# A nanobody against a GCN5-related N-acetyltransferase

## The starting interface

The starting design was a 113-residue nanobody (VHH) set against a helix and neighboring loop of its target, a GCN5-related N-acetyltransferase from Pseudomonadota. Every structure and effect described here is a model's prediction, unverified by experiment.

Target sequence: MTIEPISSIEEVSALLAECALPVSDLSAPEPLQFFGIREGGALAAVVGLELYPPVGLLRSLAVRSGCRNRGFARELVSFAESFSAARGVTTLYLLTTTADRFFIGLGYSATSRGSAPPAIQTTTQFSSICPTSSAFLSKHLGT

Starting nanobody sequence: QVQLQESGGGLVQAGGSLRLSCAASGNTDAQYDTGWYRQAPGKEREFVAAIMRKNDIAYADSVKGRFTISRDNAKNTVYLQMNSLKPEDTAVYYCASLTELYWGQGTQVTVSS

Folding the sequences together gives this model.
Amino acid sequence: MTIEPISSIEEVSALLAECALPVSDLSAPEPLQFFGIREGGALAAVVGLELYPPVGLLRSLAVRSGCRNRGFARELVSFAESFSAARGVTTLYLLTTTADRFFIGLGYSATSRGSAPPAIQTTTQFSSICPTSSAFLSKHLGT
Amino acid sequence: QVQLQESGGGLVQAGGSLRLSCAASGNTDAQYDTGWYRQAPGKEREFVAAIMRKNDIAYADSVKGRFTISRDNAKNTVYLQMNSLKPEDTAVYYCASLTELYWGQGTQVTVSS
């Protein structure tokens, strides 16, 4: 299983659209990076990261419907955690409407939106894109 | 706040055509990234097509070559032209803004054999 940086916003947009996830802020000036898994040359899964050490935002986690239940999402989250920790991030945050049980199983916990660090509160995902009904989760990363 | 309204659904014979419309009101910037999705009875909602900024277009494999998504910015409307319809295309069709994650109410498409 090879996880690689994904530079094509067009490929990311198409996969996010297939999964009914937001695509409007993928070219914003925020420090947004994408990582993914390819199958047969096609992007099968993706995750986005916005790092604001000592915190970060995990976002845009998507797996193509034909590629689910193969551990891709778990592997991408594990990679994102390691990548973030190597860059001084001690806590990852995320917003989700449909995957809260998945992330809780990976050690994420419900977190008050009012307690979000300023860097997270000002992100486009937190402030305008994700609905207020989204679960807000966080995980403290080990060293 | 955007409002999305689907129209153009109905009953059609297999091999026929329909054109669905997704009209936006309120914040019309929400039409820049629009997707069509469908849900048949007893099935999960599935992707059909999307038109995104820079006119990037994606289709589900099951509809490629039969369906065409397009946009008329003057009317703040996204269209889904559905040709060569099959009974398996029977579903409630939803449009959604992928800018603000807002869904329309859905329009029924029924394709009789």

Residues are numbered sequentially along each chain, without an antibody numbering scheme. The binder used both its complementarity-determining regions (CDRs) and its framework. Along the target's helix, Met52 of CDR2 lay against Ser13 and Ala17, reaching also to Val23 in the loop, while Asp56 of CDR2 sat near the target's similarly charged Glu10. Framework residue Phe47 rested on the target's Ala17 and Glu18. Framework Tyr37 hydrogen-bonded to the backbone of target Ala17 and, like framework Trp103, touched target Ala20.

CDR3 followed the target's loop. Its Leu98 covered target Ala17 and Ala20 and shared a backbone-to-backbone hydrogen bond with target Val23. Its Thr99 met target Ser24, and its Leu101 met target Leu21 and Pro22. From CDR1, Asp33 touched target Val23.

Each candidate carried one mutation in the binder and was compared with the parent sequence, meaning the best design up to that point.

## CDR3 and CDR1 along the target loop

Engineered into the starting design, isoleucine in place of Leu101 was predicted to tighten binding. The new CDR3 side chain lay on target Leu21 and Pro22, as leucine had, and the binder's neighboring Glu100 gained a contact with target Ile129. Isoleucine is just as nonpolar but branches closer to the backbone, which may have settled this stretch of CDR3 against the target. This candidate became the parent sequence.

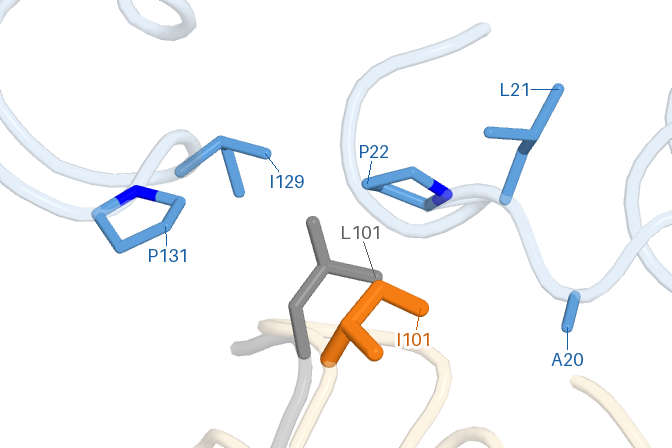
Isoleucine (orange, the new side chain) in place of Leu101 (gray, the old), with target residues Leu21, Pro22 and Ile129 among those in blue. The close-ups each come from a single predicted structure, whose polar contacts are dashed; the text counts only contacts that most of the models share.

The candidate with glycine in place of Ile101 was set against this parent, and its modelled binding was far inferior. Without a side chain, the position lost its hold on target Leu21 and Pro22, and the binder's Glu100 left target Ile129. The nonpolar patch probably needed covering, and glycine may also have made the loop too flexible.

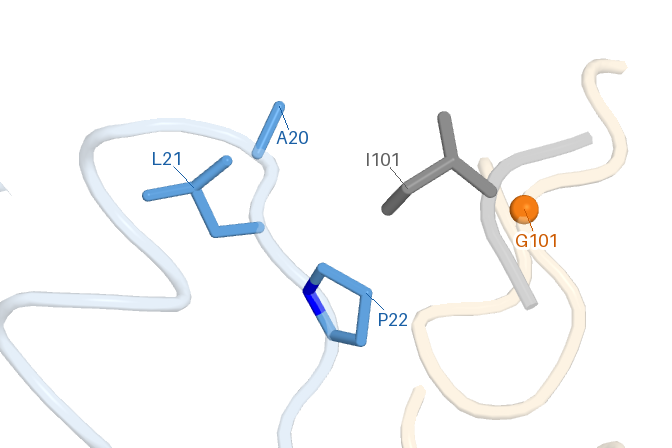
Glycine in place of Ile101, beside target Ala20, Leu21 and Pro22.

When the binder was modified with tyrosine in place of Asp33, its predicted affinity fell sharply. The ring kept the CDR1 contact with target Val23 and added target Ser24, but the binder's Met52 lost target Ala17. The added bulk may have disturbed the packing nearby.

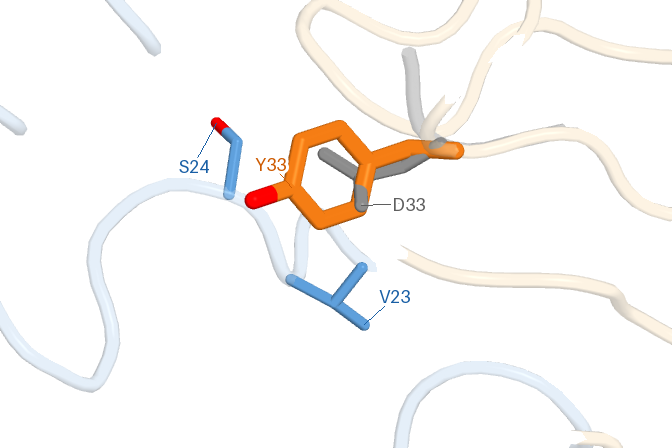
Tyrosine in place of Asp33, beside target Val23 and Ser24.

The expected effect on affinity of glutamate in place of Leu98 was severely detrimental. Leucine had covered target Ala17 and Ala20 while its backbone bonded to target Val23, but the candidate could not be placed reliably on the target. Burying a carboxylate against alanine methyl groups would strip it of water without offering a polar partner, a likely source of the penalty.

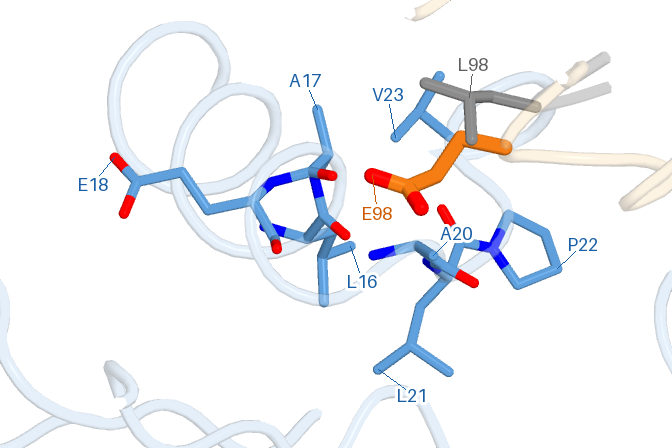
Glutamate in place of Leu98, laid onto the parent's pose, with target residues Leu16 through Glu18 and Ala20 through Val23.

## CDR2 and CDR3 across the helix and loop

Introduced into the parent sequence, phenylalanine in place of Met52 was predicted to leave binding about the same. The CDR2 ring retained methionine's contacts with target Ser13, Ala17 and Val23 and added Ala14, while the binder's Glu100 lost target Ile129. This largely nonpolar surface seemed to accept either hydrophobic shape. With no clear gain, methionine was kept.

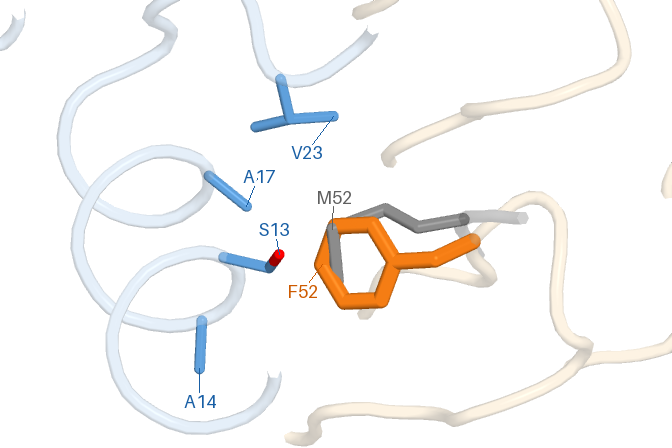
Phenylalanine in place of Met52, with target Ser13, Ala14, Ala17 and Val23.

Compared with the parent, the candidate bearing leucine in place of Arg53 showed inferior modelled binding. This CDR2 arginine had only grazed target Ser24. Leucine made no lasting contact, and the binder's Met52 lost target Ala17, hinting that the position mattered to the arrangement of its neighbors.

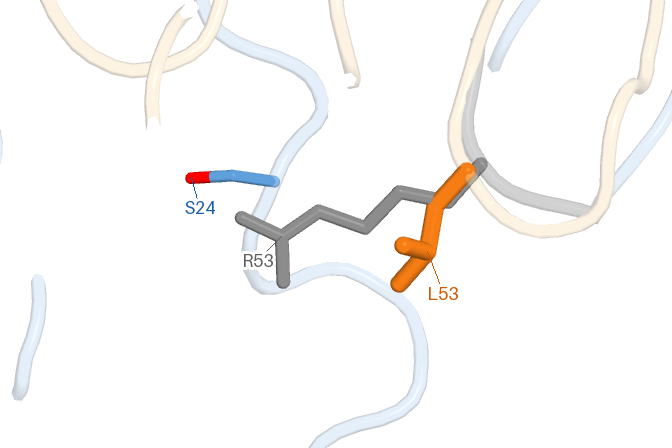
Leucine in place of Arg53, near target Ser24.

With aspartate in place of Arg53, predicted affinity fell. The short acidic side chain did not hold target Ser24, and the binder's Glu100 parted from target Ile129. Charge reversal could have contributed, but neutral leucine had also fared worse, so the loss of arginine itself was the simpler explanation.

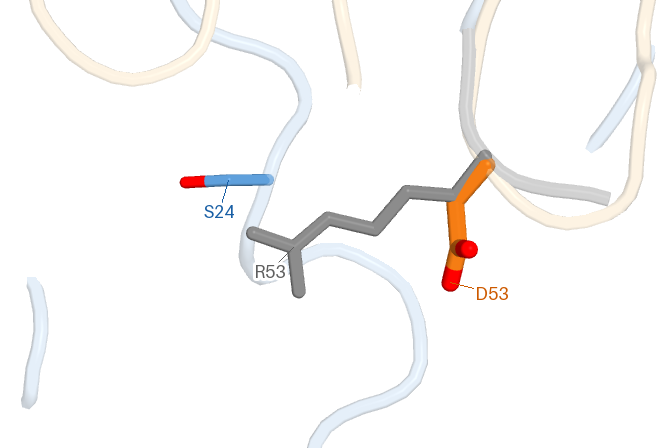
Aspartate in place of Arg53, near target Ser24.

The computed effect of tyrosine in place of Leu98 was a large loss of affinity. No dependable binding arrangement emerged to replace leucine's fit over target Ala17 and Ala20. Tyrosine is uncharged, so this site appeared to be sensitive to size and shape as well as polarity.

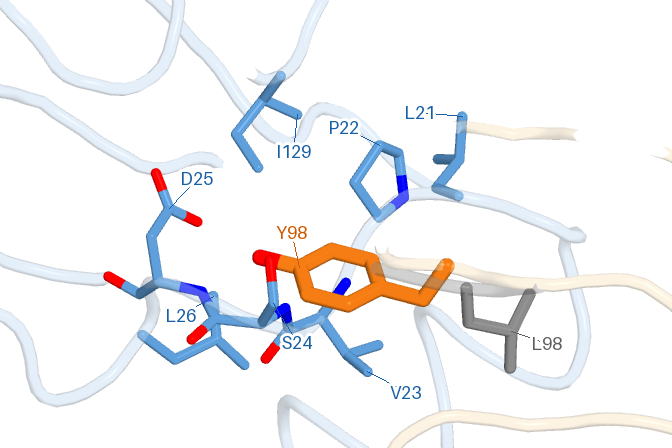
Tyrosine in place of Leu98, laid onto the parent's pose, with target Leu21 through Leu26 and Ile129.

Built into the parent sequence, tyrosine in place of Arg53 was predicted to loosen binding. The light touch on target Ser24 disappeared, with no other contact lost. So small a change did not readily explain the outcome, although arginine's reach or positive charge may have counted for more than its contacts suggested.

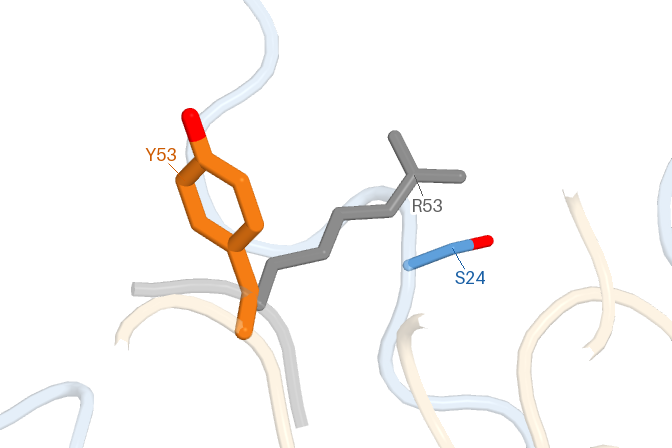
Tyrosine in place of Arg53, near target Ser24.

The candidate with methionine in place of Ile101 was weighed against the parent, and its predicted binding was inferior. Methionine kept target Leu21 and Pro22 and extended to Ala20, but the binder's Glu100 lost target Ile129. A flexible, unbranched chain may have braced CDR3 less well than isoleucine, despite touching more of the patch.

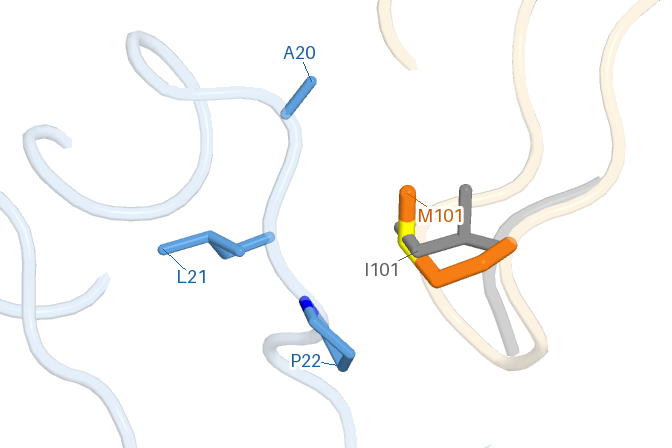
Methionine in place of Ile101, with target Ala20, Leu21 and Pro22.

## The CDR1 and CDR2 flanks

When the binder received alanine in place of Asp33, its modelled affinity dropped steeply. Alanine only brushed target Val23, and the binder's Met52 lost target Ala17, as it had with tyrosine here. Since both a larger and a smaller residue fared badly, aspartate's particular size or polarity probably helped organize this region.

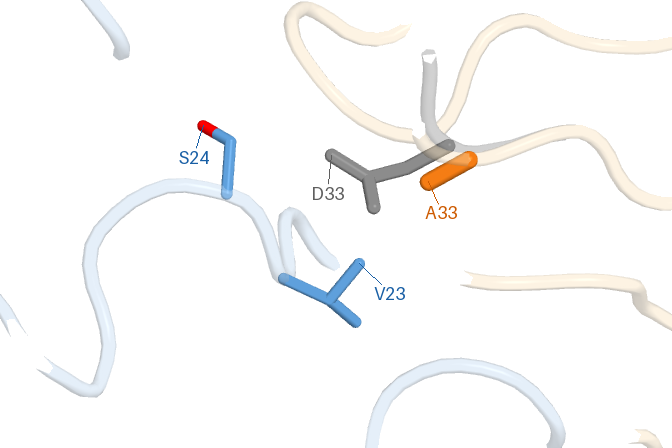
Alanine in place of Asp33, beside target Val23 and Ser24.

The expected effect on affinity of isoleucine in place of Ala58 was detrimental. This CDR2 position went from skimming target Ala14 to resting firmly on it. However, the binder's Met52 lost target Ala17, and its Asp56 moved away from target Glu10. The larger side chain may have wedged CDR2 off the helix, costing more than any relief of charge repulsion returned.

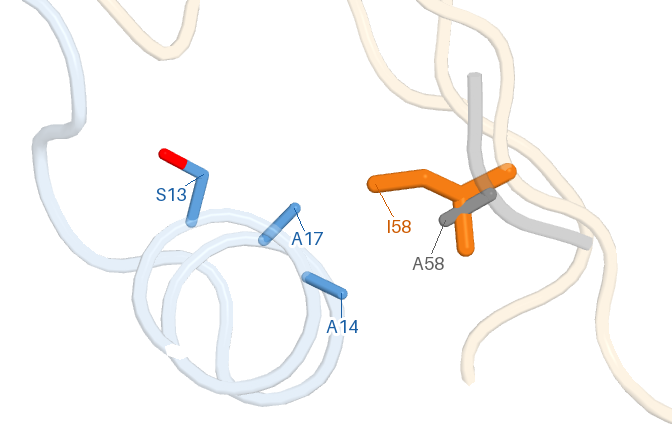
Isoleucine in place of Ala58, with target Ser13, Ala14 and Ala17.

## CDR3 around the target's Pro22 and Ser24

Engineered into the parent sequence, tyrosine in place of Ile101 was predicted to loosen binding greatly. The ring kept target Pro22 but exchanged Leu21 for Pro131. The binder also lost the hydrogen bond from its Thr99 backbone to target Ser24 and the contact of its Glu100 with target Ile129. The ring was apparently too large to sit where isoleucine had without displacing CDR3.

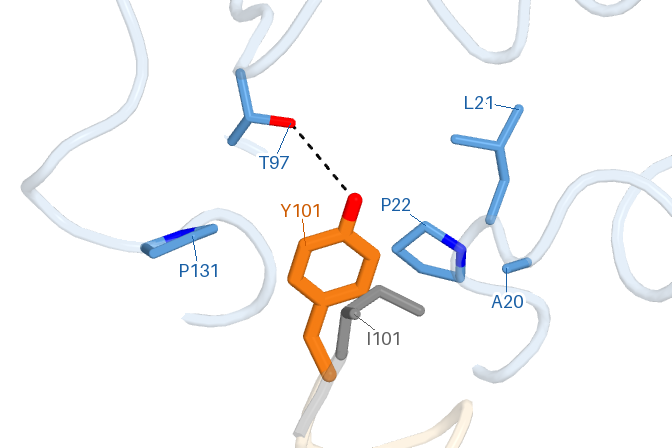
Tyrosine in place of Ile101, with target Ala20, Leu21, Pro22, Thr97 and Pro131.

Set against the parent, the candidate with aspartate in place of Thr99 showed far inferior computed binding. Threonine had lain against target Ser24 and bonded to it through the binder's backbone, whereas the candidate had no trustworthy modelled placement. A charge may have been hard to accommodate at such close quarters.

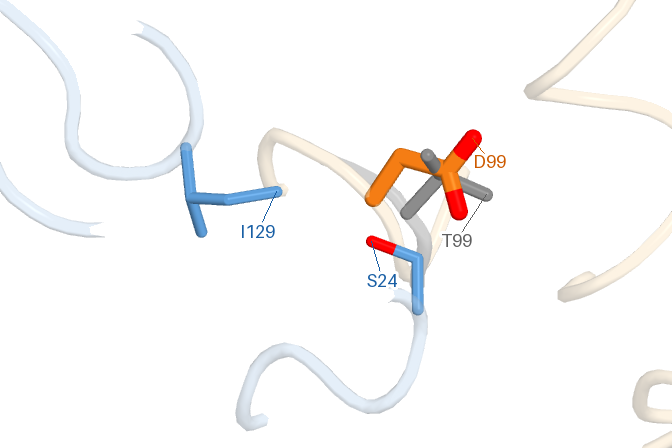
Aspartate in place of Thr99, with target Ser24 and Ile129.

With methionine in place of Thr99, predicted affinity declined. Methionine still touched target Ser24, but the backbone hydrogen bond was gone. A side chain can influence bonds that it does not make itself, and the compact, branched threonine probably held the backbone in a suitable position.

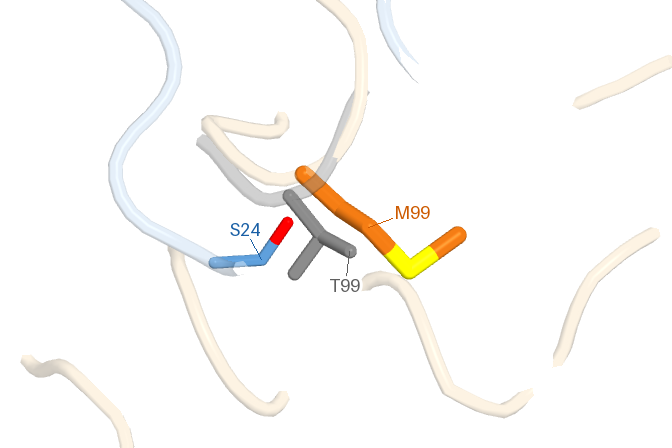
Methionine in place of Thr99, beside target Ser24.

The modelled effect on affinity of tryptophan in place of Leu98 was strongly detrimental. As with glutamate and tyrosine, no convincing complex was obtained. The space over target Ala17 and Ala20 seemed to fit leucine closely, and a bulky ring might have kept the binder's backbone from reaching target Val23.

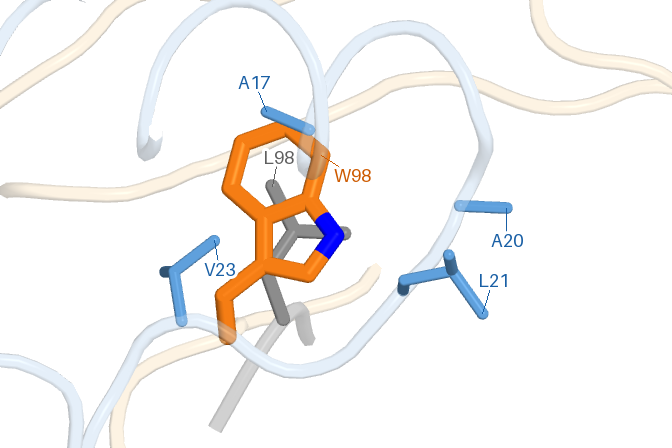
Tryptophan in place of Leu98, with target Ala17, Ala20, Leu21 and Val23.

## CDR2 near the target's Glu10 and Ser24

Introduced into the parent sequence, tyrosine in place of Asp56 was predicted to tighten binding. Aspartate had put a negative charge near target Glu10, whereas the neutral ring lay against target Ile9 and Glu10. The gain plausibly came from removing repulsion, adding packing or both, which this mutation alone could not distinguish. The candidate became the new parent sequence.

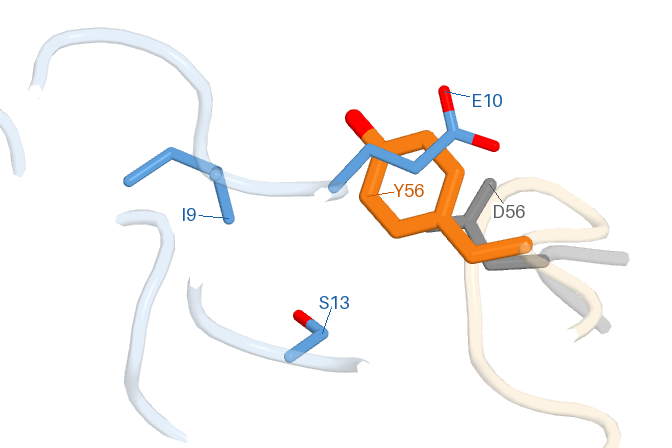
Tyrosine in place of Asp56, with target Ile9, Glu10 and Ser13.

The candidate with glycine in place of Arg53 was compared with this new parent, and its predicted binding was far inferior. Arginine had by then settled against target Ser24, and glycine gave up that contact. The binder's Tyr56 gained a hydrogen bond to the backbone of target Glu10 but lost target Ile9, suggesting that a more flexible CDR2 had shifted.

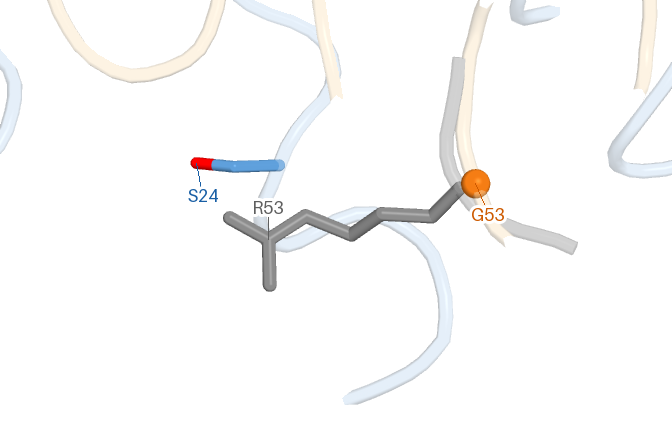
Glycine in place of Arg53, near target Ser24.

## What the target wanted from a binder

The best design carried isoleucine in place of Leu101 and tyrosine in place of Asp56. It was predicted to bind far better than the starting design, and its interface was modelled with confidence.

Final nanobody sequence: QVQLQESGGGLVQAGGSLRLSCAASGNTDAQYDTGWYRQAPGKEREFVAAIMRKNYIAYADSVKGRFTISRDNAKNTVYLQMNSLKPEDTAVYYCASLTEIYWGQGTQVTVSS

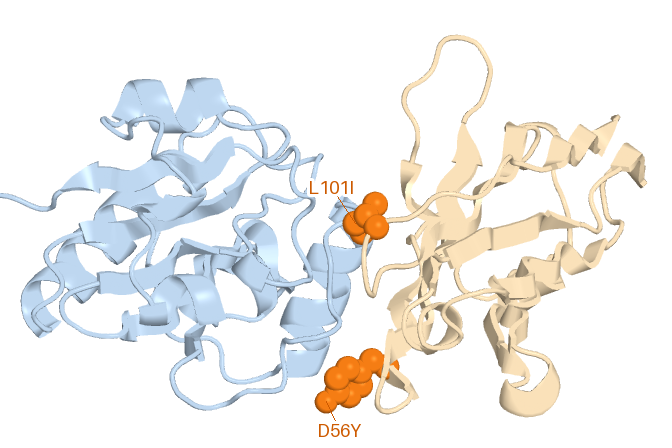
The final complex, with the target in pale blue, the binder in pale orange and the side chains that differ from the starting design as orange spheres.

The predictions favored medium-sized aliphatic side chains over the target's nonpolar stretch from Ala17 to Val23. The binder's Leu98 tolerated neither an acidic nor an aromatic replacement, and isoleucine was the best residue tested at its position 101, over target Leu21 and Pro22. The binder's Thr99 was preferred beside target Ser24, where it kept a backbone hydrogen bond. Framework residues Tyr37, Phe47 and Trp103 completed this surface but were never varied.

Along the helix, the predictions favored a hydrophobic methionine or phenylalanine at binder position 52, a small alanine at 58, and tyrosine over aspartate at 56, facing target Ile9 and Glu10. They also favored keeping the binder's Asp33 and Arg53, whose modest contacts understated the cost of replacing them.

The changes to avoid, by these predictions, were acidic residues at binder positions 56, 98 and 99, large rings at 33, 98 and 101, and glycine at 53 or 101. Touching more of the target was no assurance of better modelled binding, because a new contact often came at the expense of a neighbor's fit.